# Substitutions in a nanobody against an Acidithiobacillus nucleotidyltransferase

The target is a putative nucleotidyltransferase from Acidithiobacillus: MSTATEVVLQKMKADRLAVCRQLSEDYLQIAREKLLPSLIDLFDPDTIWVFGSVARRTATEDSDIDLLIVSGPGLDGVPWLKRQQMAMEAVTQTGMPFGCDIIVWTESEWKKEMRGCNGIQRECLRNNEVIYER

The starting nanobody, numbered sequentially along its chain, is: EVQLVESGGGLVQAGGSLRLSCAASGFELDRSPTTWYRQAPGKEREWVAAIARSGISFYADSVKGRFTISRDNSKNTVYLQMNSLKPEDTAVYYCNVYERHKGRDRGEYWGQGTQVTVSS

The predicted pose of the binder on its target:
């Protein structure tokens, strides 16, 4: 069953995977250059993770970059919802060329959610990339 | 030795203004976020405003549009300009920073607080 059709289909799959890998790398580079400095200045974070399709190297032109920030302690008293709003304001001011989904947790919130094994933390554990660490 | 000293509190009539200062020594305020909190008698301490390392500022909804946080790096001082004060703004105001050291535990520092009293 190794027909010429099967060879063409395998080549098309490989070509598509290469495109998704390159786009994902481009997303990561742009985030490092344009977005990370603002997020670091704002949250003084311990860690910034990328997860989702960019981390898996399967991003398409319609993909968002998904970020999770473990914030430094200086903003621990800021309510959770307000921290997410602060992150989205930074995205807006930066002028990112693609969608960005950001979650900001304190260290204690991150540790608590790790024990709960929620879907976002499980995704970060499975298919993730640290793009900033103190 | 890191020290934070708040000042500028006092008694003021409703509608009035005060400017609080948080002067730091032994720590450069442009190296971490600086945050103002307040605590009224019998209440939990609540967040008021924050200024990021970059100078971008953020406010609790209850003070947005009335309070302005700013930083003067040459004086190593963060300010809280409080306008249109209301009796419900009455509290002890504190500034807070975390000093982060490479390879060490973080240091949390609070000032002694400055009393703000707004009379009707």
């Amino acid at each position: 069953m190794s027909t010429a059709t099967e060879v063409v289909l395998q080549k098309m799959k490989a070509d598509r995977l290469a495109v998704c890998r390159q786009l994902s790398e481009d997303y990561l580079q742009i985030a490092r250059e344009k977005l990370l400095p603002s997020l670091i200045d704002l949250f003084d974070p311990d860690t910034i993770w990328v997860f989702g399709s960019v981390a898996r190297r399967t991003a398409t032109e319609d993909s968002d970059i998904d970020l999770l920030i473990v914030s430094g302690p200086g903003l621990d008293g800021v309510p959770w919802l307000k921290r997410q709003q602060m992150a989205m304001e930074a995205v807006t001011q930066t002028g990112m060329p693609f969608g960005c989904d950001i979650i900001v947790w304190t260290e204690s919130e991150w540790k608590k959610e790790m024990r709960g094994c929620n879907g976002i933390q499980r995704e970060c554990l499975r298919n993730n990339e640290v793009i900033y660490e103190r | 030795e890191v020290q934070l000293v708040e000042s500028g509190g006092g008694l003021v009539q409703a509608g009035g203004s005060l400017r609080l200062s948080c002067a730091a020594s032994g720590f450069e305020l442009d190296r971490s976020p600086t945050t103002w909190y307040r605590q009224a008698p019998g209440k939990e301490r609540e967040w008021v405003a924050a200024i990021a390392r970059s100078g971008i500022s953020f406010y609790a909804d209850s003070v947005k549009g009335r309070f302005t946080i700013s930083r003067d790096n040459s004086k190593n001082t963060v300010y809280l300009q409080m306008n249109s004060l209301k009796p419900e703004d009455t509290a002890v105001y504190y500034c807070n920073v975390y000093e982060r050291h490479k390879g060490r535990d973080r240091g949390e520092y609070w000032g002694q607080g400055t009393q703000v009293t707004v009379s009707s």

Every structure and binding effect described here is a computer prediction, not a measurement.

1. What happens if we change the nanobody's tyrosine 59 to arginine in CDR2, and asparagine 96 to glycine and arginine 106 to lysine in CDR3? Predicted binding is reduced. Neither the starting nanobody nor this variant can be placed reliably on the target, so there are no contacts to explain the loss. The starting design remains the parent sequence.

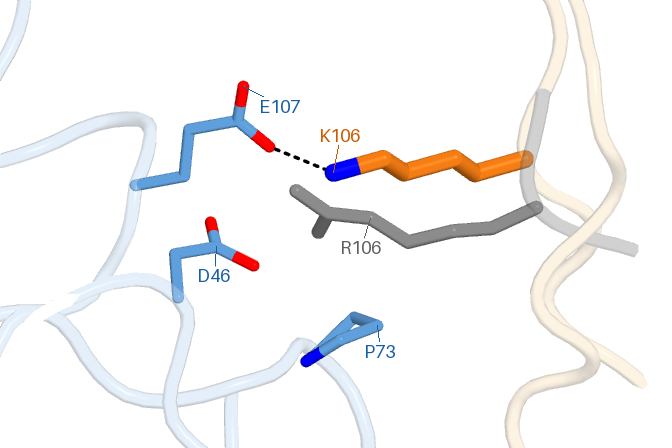
Arginine 106 to lysine, with the old side chain in gray, the new one in orange, and target Asp46, Pro73 and Glu107 in blue. Here and below, any dashes link polar atoms that lie close in one sampled model; the text follows the consensus of the predictions, so the two can differ.

2. How about serine 32 to histidine, phenylalanine 58 to histidine and asparagine 96 to serine, one substitution in each CDR? This variant is a poorer predicted binder. Its position on the target is uncertain, and we cannot tell which substitution is responsible.

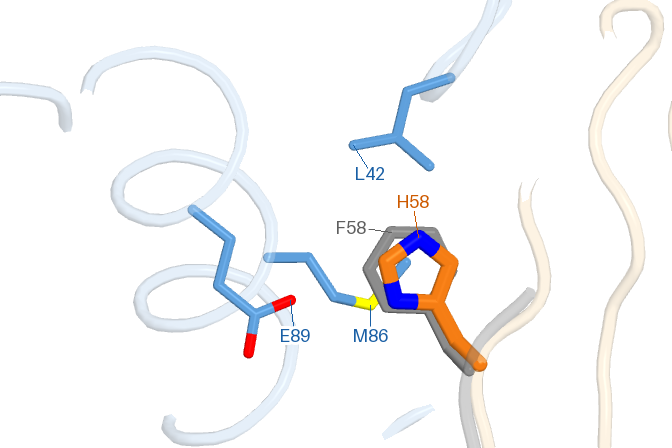
Phenylalanine 58 to histidine, shown with target Leu42, Met86 and Glu89.

3. What does phenylalanine 58 to asparagine do alone? It is predicted to diminish binding. Both variants that put a more polar residue at this CDR2 position have lost ground, which may mean that a hydrophobic ring is useful here, although we have no dependable contacts to support that.

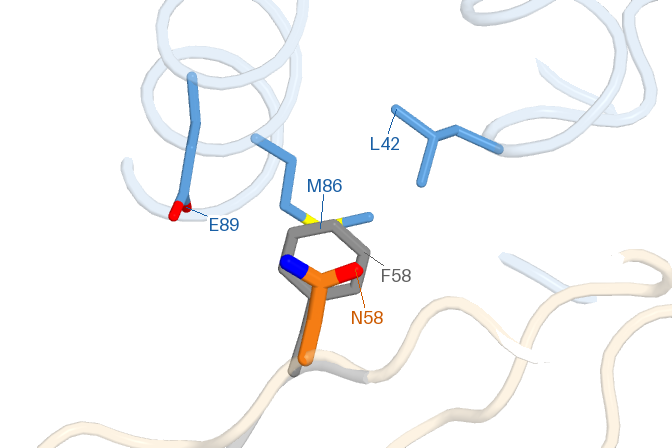
Phenylalanine 58 to asparagine, shown with target Leu42, Met86 and Glu89.

4. Does arginine 100 to lysine, in CDR3, make a difference? Yes, predicted binding is reduced. Lysine keeps the positive charge but lacks arginine's flat, hydrogen-bonding guanidinium group. Something beyond charge may matter, but the modelled complex is too uncertain to say what.

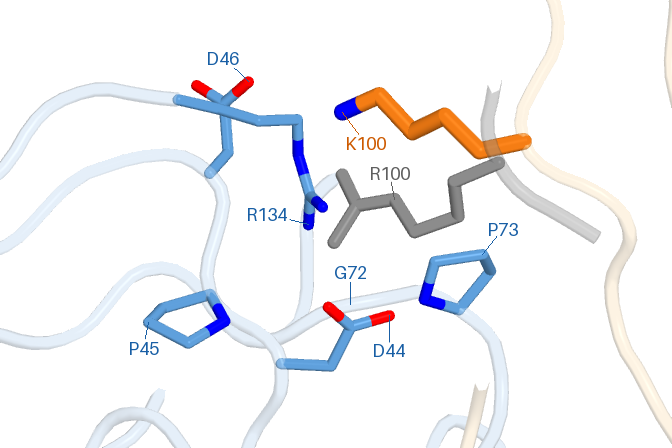
Arginine 100 to lysine, with target residues including Asp44, Asp46 and Arg134.

5. What if we combine arginine 53 to isoleucine and serine 54 to methionine in CDR2 with tyrosine 98 to glutamate in CDR3? The result is a poorer predicted binder. CDR2 becomes more hydrophobic and CDR3 gains an acid, but no trustworthy binding arrangement emerges to explain the outcome.

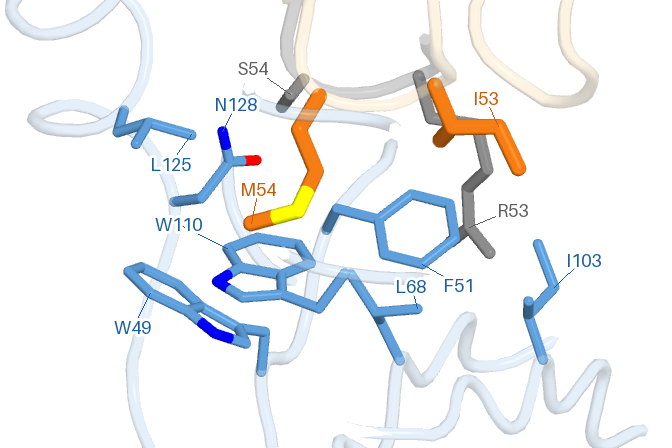
Serine 54 to methionine and arginine 53 to isoleucine, with the old binder laid onto the new pose and target residues including Trp49, Phe51 and Trp110.

6. How does alanine 52 to glutamine fare? Predicted binding is reduced. A methyl group in CDR2 gives way to a much longer polar side chain. Space could be limited there, though without a settled placement this is only a guess.

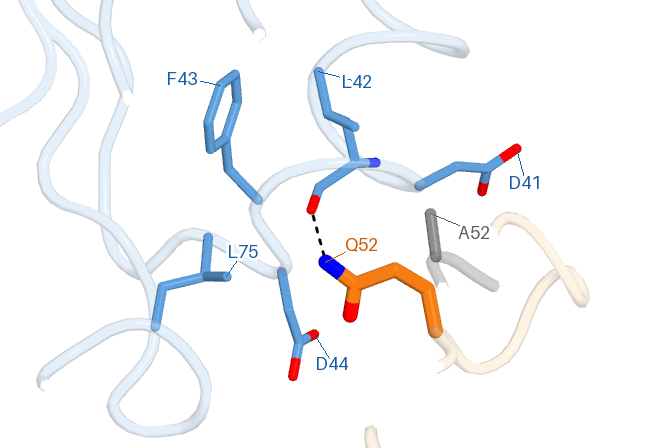
Alanine 52 to glutamine, with target residues including Asp41, Leu42 and Asp44.

7. What follows from arginine 53 to glutamine, phenylalanine 58 to methionine and arginine 100 to phenylalanine? Together they are predicted to diminish binding. CDR2 and CDR3 each lose a positive charge, but the interface is still undefined and the cause stays open. The parent sequence is still the starting design.

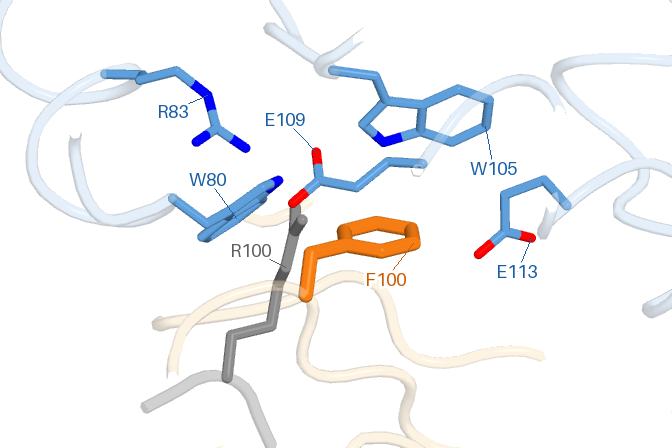
Arginine 100 to phenylalanine, with the old binder laid onto the new pose and target residues including Trp80, Arg83 and Trp105.

8. What about alanine 52 to serine and isoleucine 56 to arginine in CDR2, with glutamate 108 to leucine in CDR3? Predicted binding is greatly improved, and for the first time the nanobody has a well-defined place on the target. Its Ser52 hydrogen-bonds to target Asp41 and lies against that residue and Leu42. Its Arg56 forms a salt bridge with target Asp41, hydrogen-bonds to Ser38 and Gln93, and also touches Leu42. Nanobody Leu108 rests on target Pro73. Alanine and isoleucine side chains could not make those polar bonds, and leucine plausibly suits a proline ring better than glutamate does. Since the substitutions arrive together, none can take the credit alone. All three are carried into the new parent sequence.

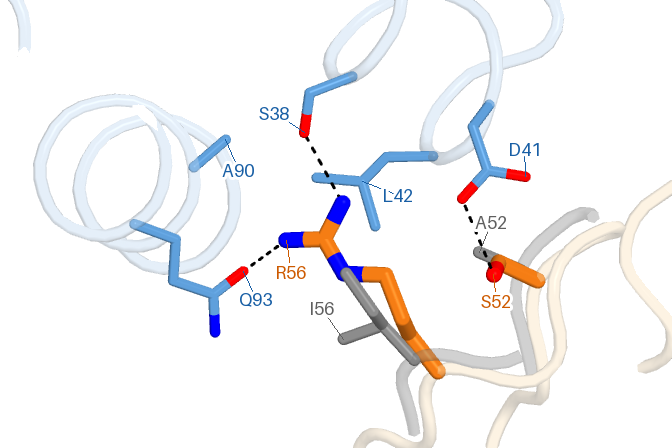
Isoleucine 56 to arginine and alanine 52 to serine, shown with target Ser38, Asp41, Leu42, Ala90 and Gln93.

9. What do serine 32 to arginine and proline 33 to lysine in CDR1 do alongside arginine 53 to phenylalanine? They make a far poorer predicted binder. In the parent sequence, Ser32 only grazes target Asp44, while Pro33 sits against it. Arg53 hydrogen-bonds to the backbone of target Ile40 and, through its own backbone, to Asp41. The variant no longer docks convincingly, despite the positive charges added near an aspartate. Losing proline's rigidity or arginine's side-chain bond could be the reason.

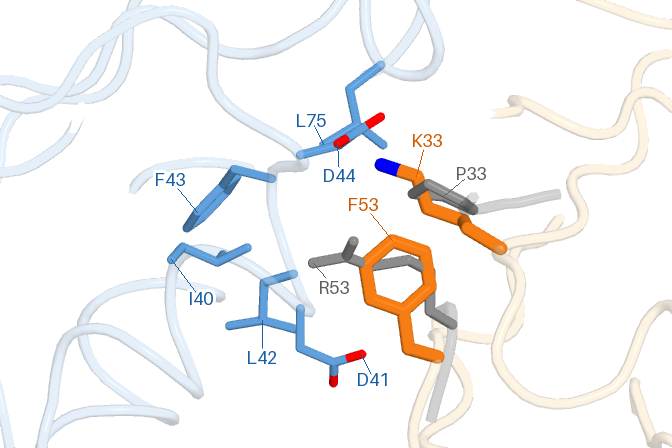
Proline 33 to lysine and arginine 53 to phenylalanine, with target residues including Ile40, Asp41 and Asp44.

10. And serine 52 to asparagine, by itself? Predicted binding is sharply reduced. Serine hydrogen-bonds to target Asp41 while fitting against it and Leu42, whereas with asparagine the whole complex becomes uncertain. Asparagine can also donate hydrogen bonds, so size is the likelier problem. That reading also fits the earlier loss with glutamine.

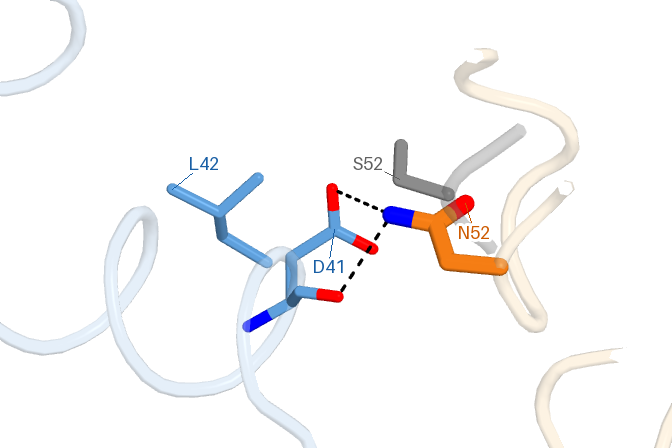
Serine 52 to asparagine, shown with target Asp41 and Leu42.

11. How does CDR3 respond to tyrosine 98 to leucine, arginine 100 to lysine and leucine 108 to isoleucine? The combination is predicted to diminish binding greatly. In the parent sequence, Tyr98 and Leu108 both lean on target Pro73. Arg100 forms salt bridges with target Asp44 and Asp46, bonds to the Asp44 backbone, and lies against the like-charged Arg134. The variant has no reliable interface. Altered shape around Pro73 may contribute, as may the lysine, which was already unfavorable alone.

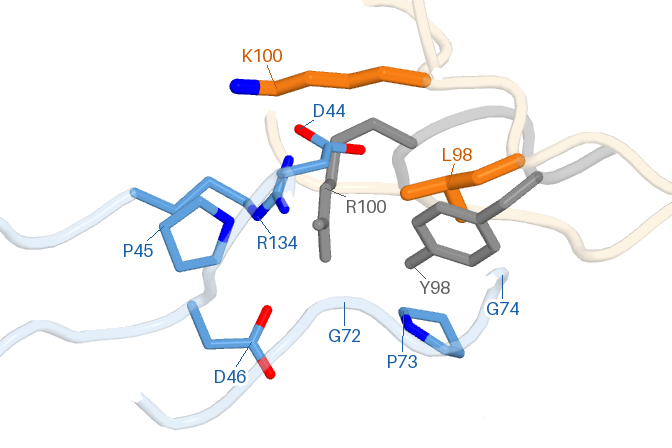
Arginine 100 to lysine and tyrosine 98 to leucine, with target residues including Asp44, Asp46, Pro73 and Arg134.

12. What is the effect of threonine 35 to arginine, in CDR1? This variant is a much poorer predicted binder. The threonine makes only light contact with target Gly74 and Leu75, and with arginine the nanobody loses its defined position. A light contact need not mean spare room, and a long, charged side chain probably cannot be accommodated here.

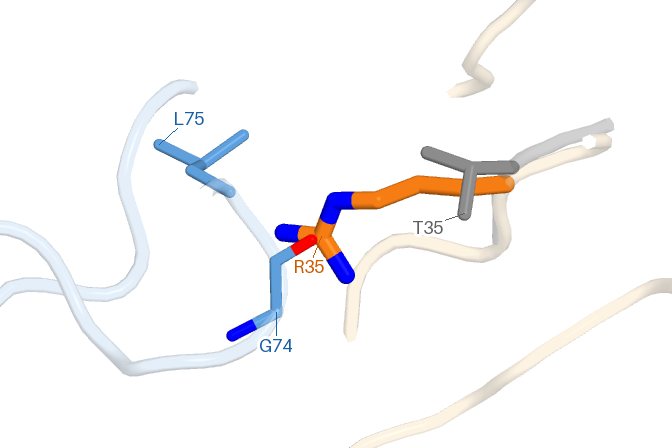
Threonine 35 to arginine, shown with target Gly74 and Leu75.

13. Where do arginine 53 to glutamine, tyrosine 98 to valine and aspartate 105 to glycine take us? Predicted binding is reduced, and the parent sequence stays. Beforehand, Arg53 bonds to target Ile40 and Asp41, Tyr98 touches target Pro73, and Asp105 in CDR3 has no lasting partner on the target. Afterwards, no contacts can be trusted. Glutamine may fall short of the Ile40 backbone, or glycine may loosen the loop, but the effects cannot be separated.

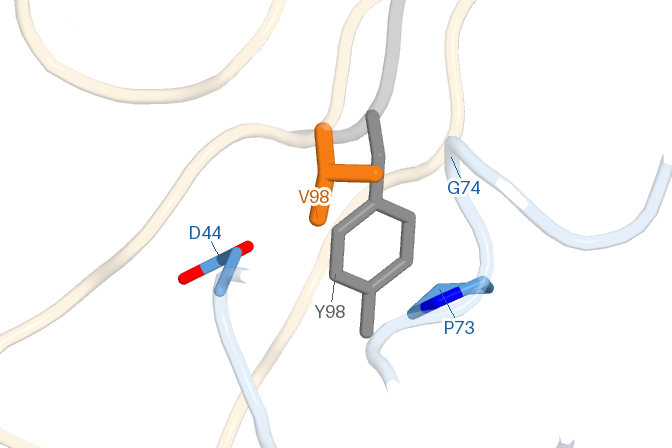
Tyrosine 98 to valine, shown with target Asp44, Pro73 and Gly74.

14. What comes of tyrosine 59 to valine, in CDR2? It is predicted to boost binding, and it joins the parent sequence. Either residue hydrogen-bonds to target Lys82 through its backbone, so the direct contact does not explain the gain. New contacts appear in the nanobody's framework, where Tyr37 bonds to the backbone of target Gly74 and Trp47 meets target Gly77. Valine, which favors β-strands, may help this face settle against the target's loop.

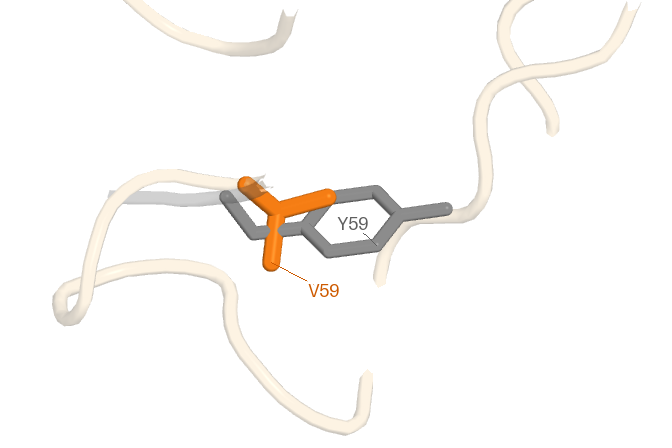
Tyrosine 59 to valine, with no target residue close enough to be drawn.

15. What happens with tyrosine 98 to valine, arginine 100 to histidine and arginine 106 to lysine, all in CDR3? The variant is a better predicted binder, and all three substitutions are kept. Val98 retains the contact with target Pro73. His100 gives up arginine's salt bridges to target Asp44 and Asp46, but touches and hydrogen-bonds to both Asp44 and Arg134, plausibly relieving repulsion from the latter. Where Arg106 had no steady partner, Lys106 forms a salt bridge with target Asp46 and rests on Pro73. Nanobody Arg104 also gains contact with target Asp46, a hydrogen bond to Thr47 and a salt bridge with Glu133. Val98 and Lys106 each appeared earlier in a losing combination, so a group's outcome is no verdict on each member.

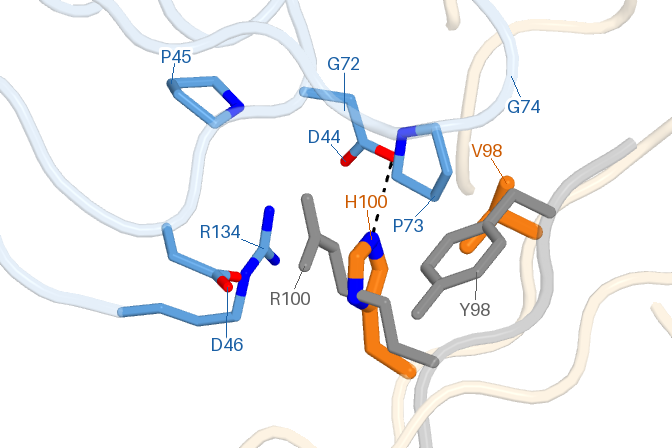
Arginine 100 to histidine and tyrosine 98 to valine, with target residues including Asp44, Asp46, Pro73 and Arg134.

Variant 15 is the best design overall and a far better predicted binder than the start. It carries Ser52, Arg56, Val59, Val98, His100, Lys106 and Leu108: EVQLVESGGGLVQAGGSLRLSCAASGFELDRSPTTWYRQAPGKEREWVAAISRSGRSFVADSVKGRFTISRDNSKNTVYLQMNSLKPEDTAVYYCNVVEHHKGRDKGLYWGQGTQVTVSS

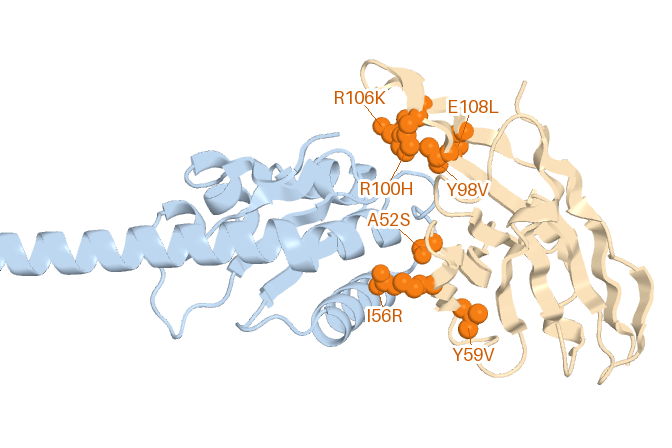
The whole final complex, with the target in pale blue, the binder in pale orange, and side chains that differ from the start as orange spheres.

What, then, does this target want from a binder? Around target Asp41, the predictions favor hydrogen-bond donors and a positive charge in CDR2: a small Ser52, Ser54, the backbone of Arg53, and a long, basic Arg56. Beside them, the nanobody's aromatic Phe58 covers target Leu42 and Met86. Framework Tyr37 and Trp47 meet the target loop from Gly74 to Pro79, while nanobody Asp61 and the backbone of Val59 hold target Lys82.

In CDR3, the predictions favor hydrophobic Val98 and Leu108 against target Pro73, with basic Arg104 and Lys106 paired to target Glu133 and Asp46. At position 100, between the target's oppositely charged Asp44 and Arg134, the favored combination has a histidine that can bond to both.

The predictions argue against larger amide side chains at nanobody position 52, arginine at 35, asparagine at 58 and lysine at 100, each of which is unfavorable alone. They also suggest keeping Pro33 and Arg53, although those residues are only ever replaced alongside others.